The starting design was a nanobody modelled against bacterial thioredoxin, sitting with its CDR2 loop along the target's surface and CDR3 alongside.

The target sequence was: MGANTVAVTDATFKDQVLESNGPVLVDFWATWCGPCRMIAPVLEEIARDHSDKLTVAKVDVDENPGVARDYKIMSIPTMMLFENGKPTKTIVGVKGKAALMRDLDSVLGTNA

The starting nanobody was: QVQLQESGGGLVQAGGSLRLSCAASERLSSIDGMGWYRQAPGKEREFVATISSSGFWAYADSVKGRFTISRDNAKNTVYLQMNSLKPEDTAVYYCAAIFSREGENYKYWGQGTQVTVSS

Residues are numbered sequentially along each chain, not by an antibody scheme. All structures and outcomes here were predicted by computer, and none was checked by experiment.

The binder's Thr50, Ser52, Phe56 and Ile98 gathered around target Trp32, and Phe56 also reached target Val61, Ala68, Ile73 and Met74. Next door, binder Trp57 made backbone-to-backbone hydrogen bonds with target Met74 and Ile76, and binder Ala58 rested against Ile76. Framework Phe47 met target Pro35, while Ser100 and Asn105 of CDR3 hydrogen-bonded to target Thr31.

The first trial evaluated W57V, and this binder was predicted to bind more weakly than the starting design, our initial running best. Besides its backbone bonds, the tryptophan had lain against target Met74 and Ser75. With valine the binder could not be placed reliably, so perhaps the broad ring helped to seat this stretch of CDR2.

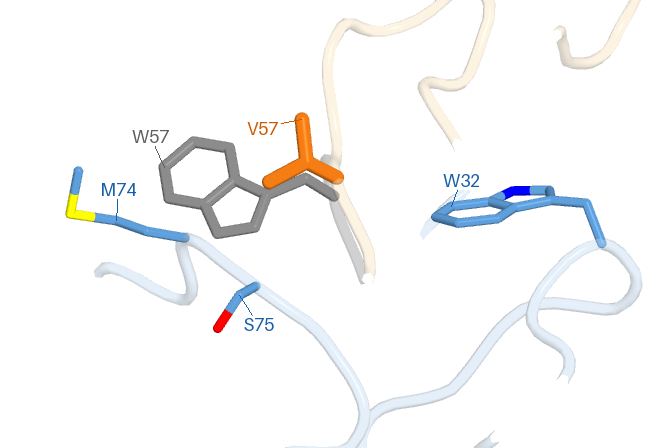
W57V is shown with target Trp32, Met74 and Ser75, with the old side chain in gray, the new one in orange and target residues in blue. The close-ups each come from a single predicted structure, whose polar contacts are dashed; the description keeps to bonds found in a majority of the models.

At the same position, W57D was predicted to destabilize the complex. No dependable pose emerged, but a small, charged aspartate would plausibly be a poor partner for the greasy side chain of target Met74.

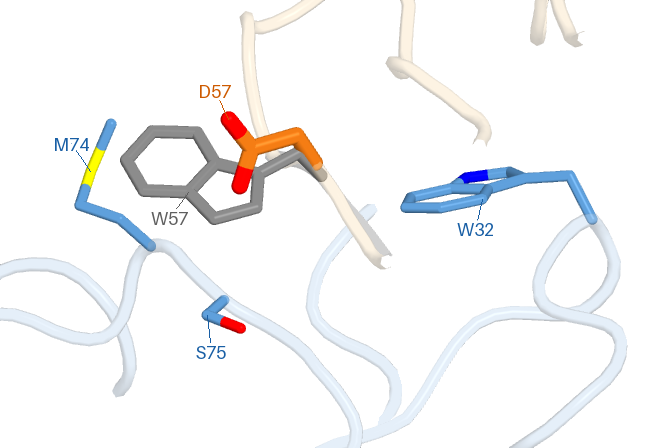
W57D is laid onto the earlier pose, beside target Trp32, Met74 and Ser75.

With G55A, the running best was expected to remain the better binder. This CDR2 glycine only grazed target Met74, and the variant's placement was uncertain, so contacts explained little. The loop may have needed a backbone shape that glycine adopts more easily.

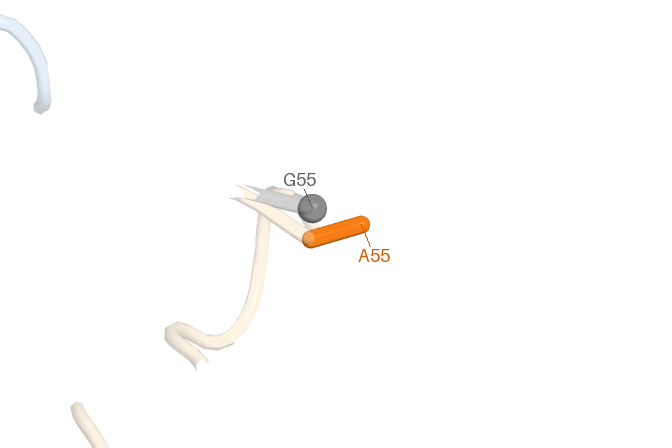
G55A is laid onto the earlier pose, with no target residue near enough to draw.

For S52A, the computed effect on binding was about nil, and serine stayed. Alanine leaned on target Trp32 just as serine had, which suggested that the hydroxyl contributed little at this CDR2 position.

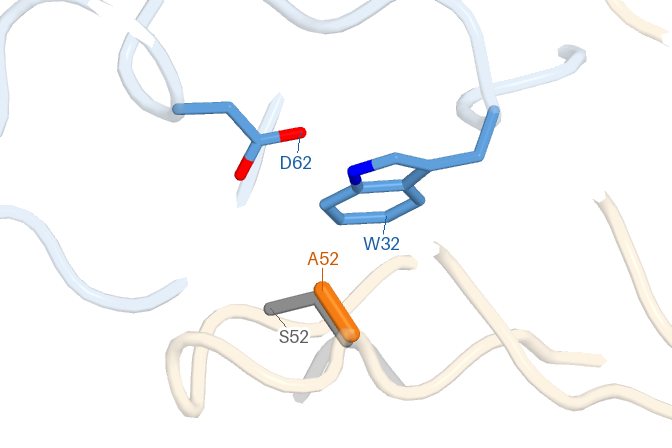
S52A is shown with target Trp32 and Asp62.

The T50Y variant came next, and its predicted binding was judged worse. Threonine had sat directly against target Trp32, whereas tyrosine gave no trustworthy pose. A large ring probably lacked room among the binder residues already surrounding that tryptophan.

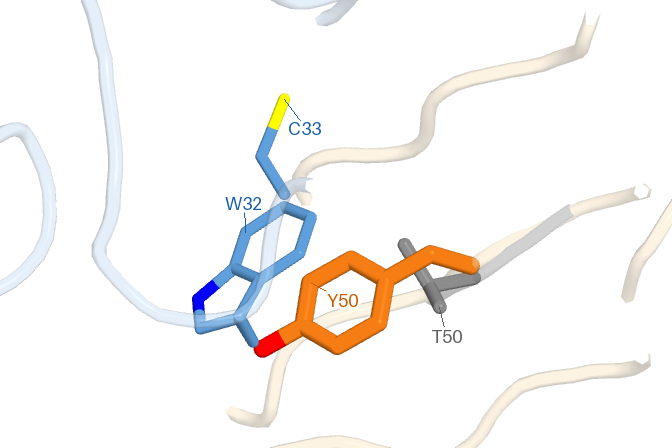
T50Y is laid onto the earlier pose, beside target Trp32 and Cys33.

The binder was then changed by S100V, and what followed was an enhancement of predicted binding, making this the running best. CDR3 gave up the serine's hydrogen bond to target Thr31, the valine lightly brushed Thr31 and Trp32, and binder Ala58 gained contact with target Cys33. A hydrogen bond that competes with water can be worth little, and a nonpolar group may have suited the edge of Trp32 better.

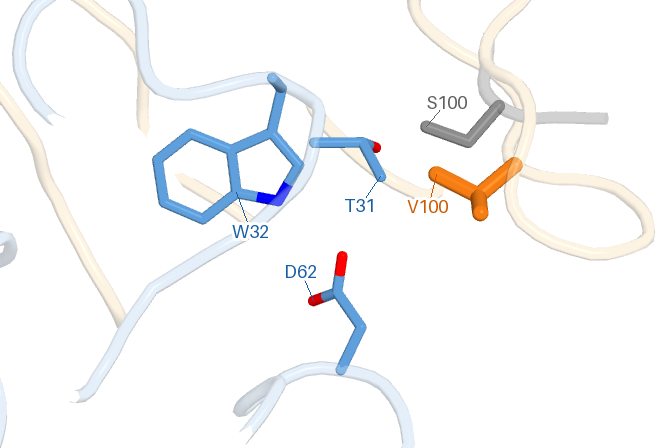
S100V is shown with target Thr31, Trp32 and Asp62.

On that background, S54R/W57T was predicted to bind far more weakly than the running best. Binder Ser54 had made no lasting contact, while Trp57 had lain along target Met74 and Ser75, and the variant had no reliable placement. The earlier trials cast suspicion on losing the tryptophan, though this pair alone could not separate the mutations.

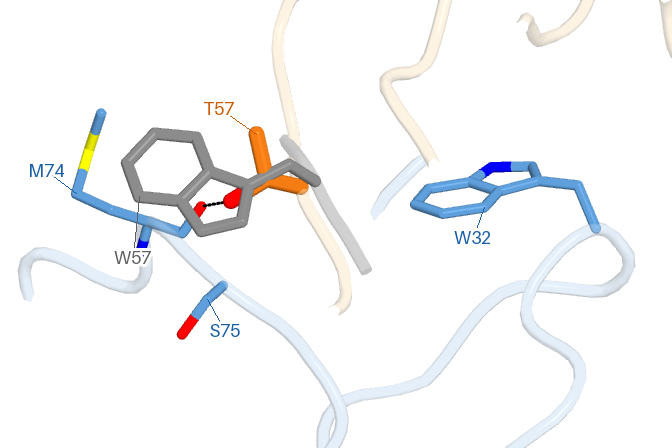
W57T is shown with target Trp32, Met74 and Ser75.

The modelled outcome of F56M/V100A was a less stable complex. Methionine kept most of the phenylalanine's partners but lost target Ala68, and alanine at 100 no longer reached target Trp32. Binder Thr50 gained a hydrogen bond to the Trp32 backbone, but either loss of nonpolar contact could have outweighed it.

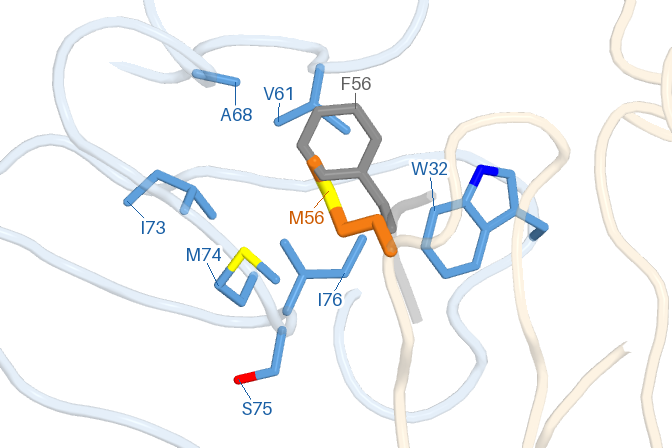
F56M is shown with target residues including Trp32, Val61, Ala68, Ile73 and Met74.

With S54R alone, the running best was outperformed in the prediction, and the arginine was carried forward alongside Val100. Where serine had found no steady partner, the long side chain lay against target Pro65, and its positive charge may also have suited nearby target Asp62. This pointed to W57T as the likely trouble in the earlier pair.

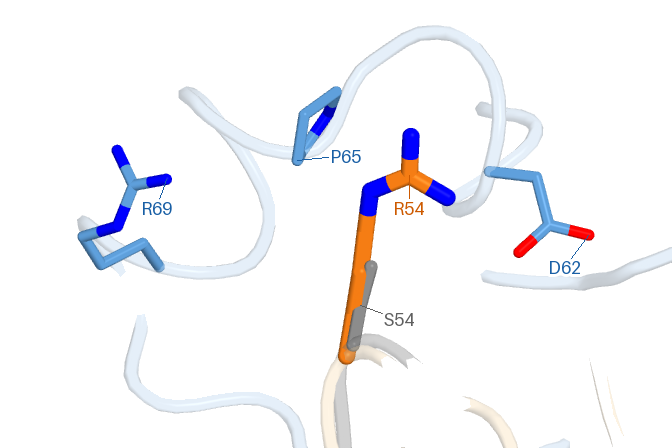
S54R is shown with target Asp62, Pro65 and Arg69.

For M34V/W57V, the computed effect on binding was unfavorable. Position 34 in CDR1 had no steady contact before or after. Valine at 57 kept the backbone bonds and still touched target Ser75, but lost the packing against Met74, suggesting that backbone pairing was only part of what this position supplied.

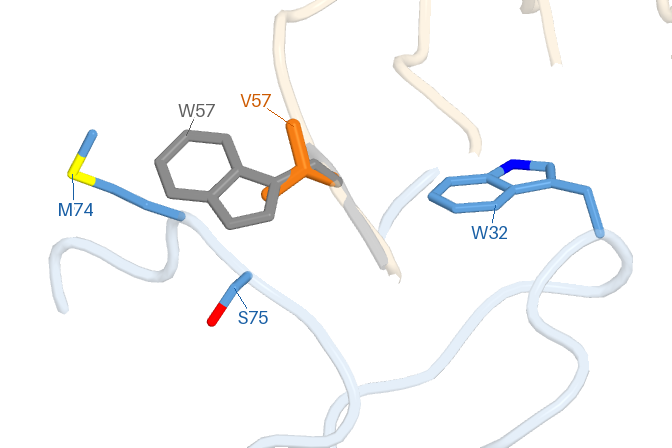
W57V is shown with target Trp32, Met74 and Ser75.

The W57I/A58M variant was compared with the running best, and its predicted binding was judged far worse. No pose was convincing. Ala58 had fitted against target Cys33 and Ile76, so methionine may have crowded that spot, but the tryptophan ring was lost at the same time.

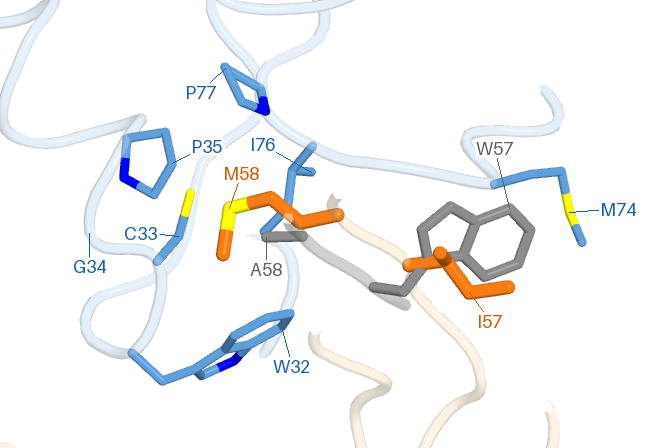
W57I/A58M is shown with target residues including Trp32, Cys33, Met74 and Ile76.

The next change was T50R/F56L, and a large impairment of predicted binding followed. Both original residues had touched target Trp32, and the variant could not be positioned with confidence. A long, charged arginine in close quarters, the shorter reach of leucine, or both could have been responsible.

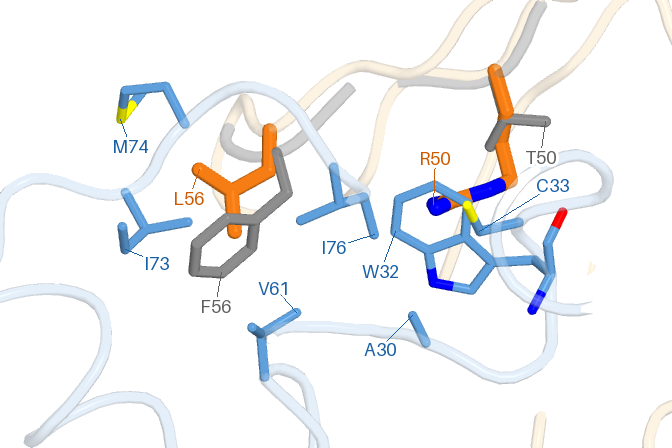
T50R/F56L is laid onto the earlier pose, with target residues including Trp32, Val61, Ile73 and Met74.

When F56A/I98Y was evaluated, it was predicted to bind far more weakly than the running best. Its placement was unresolved. Alanine removed the ring that had stretched from target Trp32 to Met74, while tyrosine added bulk where CDR3's isoleucine had met Trp32, and either might have spoiled the fit.

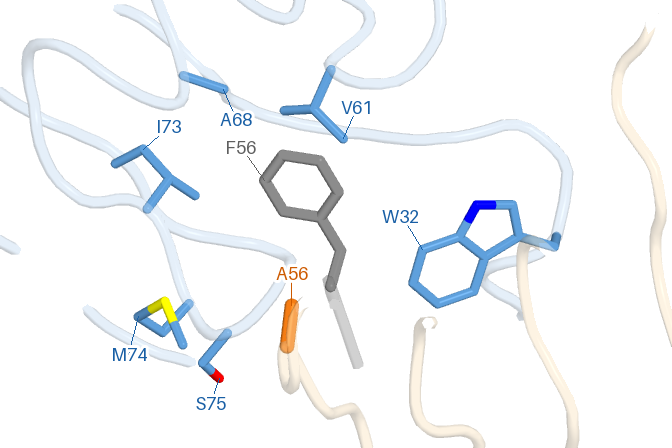
F56A is shown with target residues including Trp32, Val61, Ala68 and Met74.

The single mutation F56Y was predicted to destabilize the complex. Tyrosine touched the same target residues as phenylalanine, and binder Asn105 gained a hydrogen bond to target Thr31, so the contacts did not explain the result. One possibility was the cost of burying a hydroxyl without a partner.

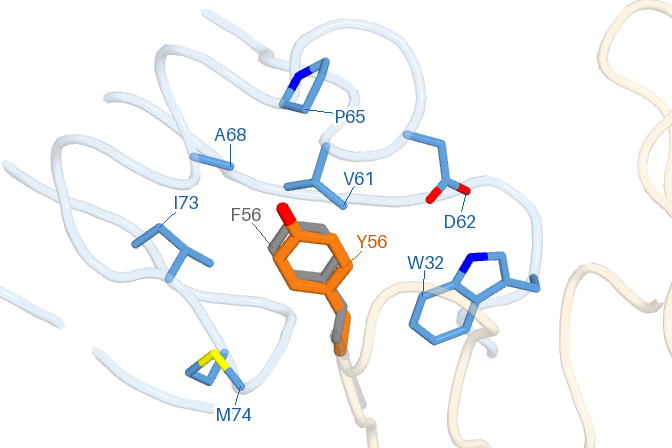
F56Y is shown with target residues including Trp32, Val61, Ala68 and Ile73.

With G103Q, the running best was expected to be roughly matched, and glycine stayed. This CDR3 position went from skimming target Thr31 to skimming both Thr31 and Glu63, contacts apparently too slight to matter.

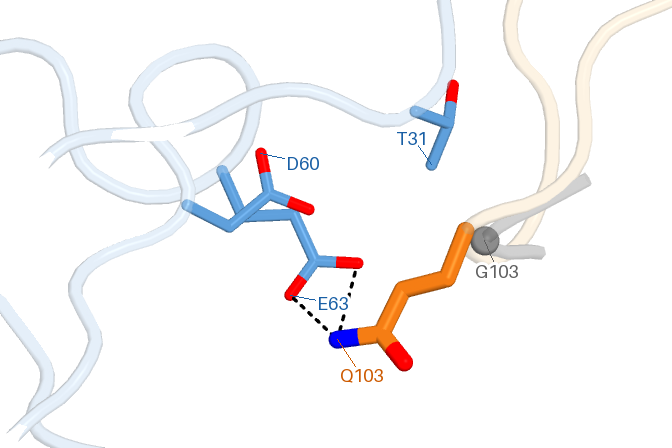
G103Q is shown with target Thr31, Asp60 and Glu63.

For G33A/F56Q, the computed effect on binding was favorable, and both mutations joined the running best. In CDR1, alanine reached target Trp32, where glycine had made no steady contact. Glutamine at 56 still lay against target Trp32, Val61 and Met74, let go of Ala68, and exchanged packing on Ile73 for a hydrogen bond to its backbone. Meanwhile binder Thr50 switched from leaning on Trp32 to bonding with its backbone, and Ala58 lost touch with target Ile76. The added methyl group and the partnered amide were both plausible gains, but neither was tested alone.

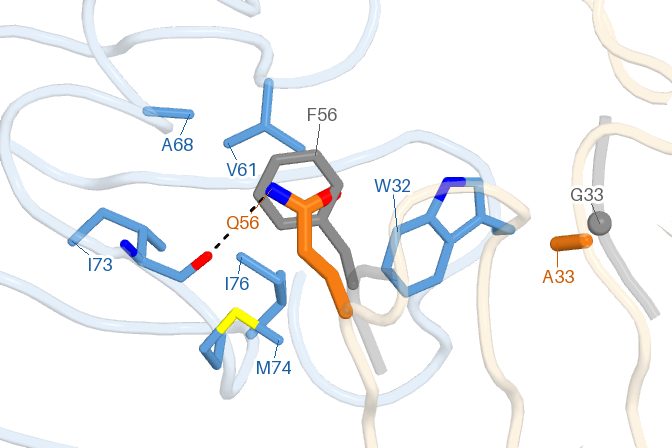
G33A/F56Q is shown with target residues including Trp32, Val61, Ile73 and Met74.

The N105Y variant was set against that design, and its predicted binding was judged far worse. Asparagine had touched target Thr31 and bonded to its backbone, whereas tyrosine touched and bonded to target Arg37. Binder Thr50 and Ala58 regained their packing against target Trp32 and Ile76, respectively. These gains apparently could not replace the short amide's hold on Thr31.

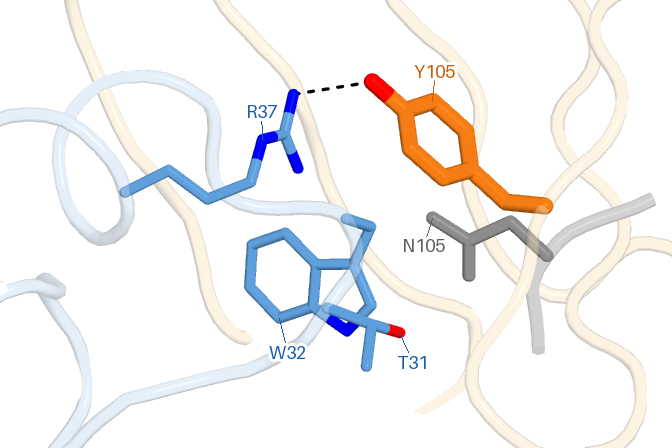
N105Y is shown with target Thr31, Trp32 and Arg37.

The modelled outcome of R54I/A58L was a greatly destabilized complex. In the running best, Arg54 formed a salt bridge with target Asp62 as well as touching Pro65, and Ala58 sat against target Cys33. The variant yielded no credible pose. Isoleucine could not supply the charge, and leucine may have been too large, though their shares remained unknown.

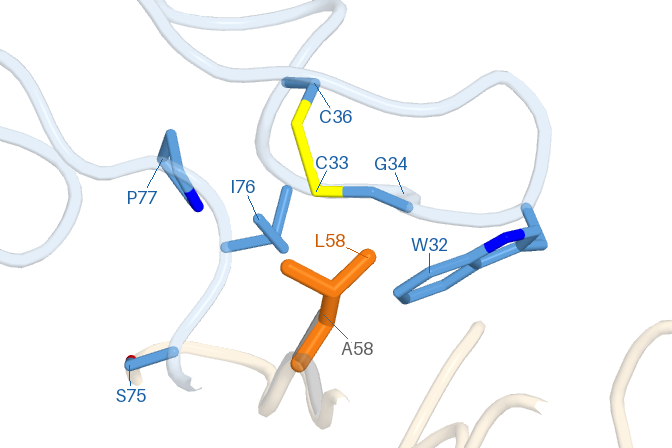
A58L is laid onto the earlier pose, with target residues including Trp32, Cys33 and Ile76.

The binder was then changed by M34V alone, with essentially no net effect on predicted binding, so methionine stayed. Neither side chain engaged the target steadily, although binder Thr50 regained its packing against target Trp32. This suggested that W57V had caused the setback when the two were combined.

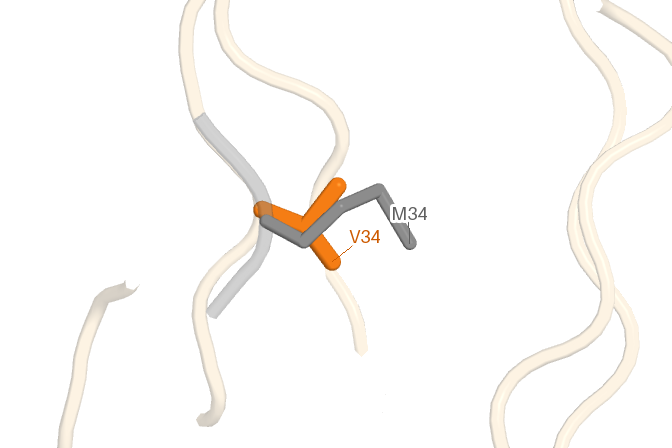
M34V is shown with no target residue near enough to draw.

The best design of the series therefore carried G33A/S54R/F56Q/S100V. It was predicted to bind far better than the start, and its interface was modelled with confidence.

Its sequence was: QVQLQESGGGLVQAGGSLRLSCAASERLSSIDAMGWYRQAPGKEREFVATISSRGQWAYADSVKGRFTISRDNAKNTVYLQMNSLKPEDTAVYYCAAIFVREGENYKYWGQGTQVTVSS

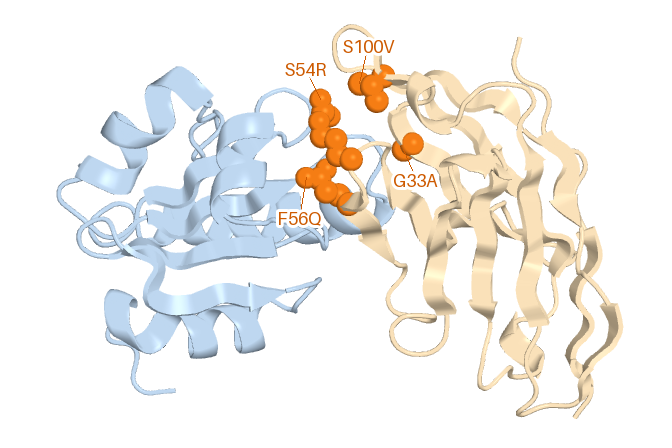
The whole final complex is shown with the target in pale blue, the binder in pale orange and the side chains that differ from the start as orange spheres.

Taken together, the predictions favored a binder that enclosed target Trp32 with compact side chains, namely Ala33, Thr50, serine or alanine at 52, and Ile98. They also favored hydrogen bonds to the target's backbone, from Thr50 to Trp32, Gln56 to Ile73, Trp57 to Met74 and Ile76, and Asn105 to Thr31. Position 57 did best with its broad tryptophan ring, while glutamine at 56 was supported only in company with Ala33. Around this core, the preference was for arginine at 54, beside target Asp62 and Pro65, and for nonpolar valine at 100.

The predictions argued against replacing the binder's Trp57, exchanging Gly55 for alanine, or putting tyrosine at 50, 56 or 105. Bulky residues at 58 or 98, arginine at 50, and methionine, leucine or alanine at 56 also looked risky, though that evidence came only from paired mutations. The substitutions tried at binder positions 34 and 103 made little predicted difference.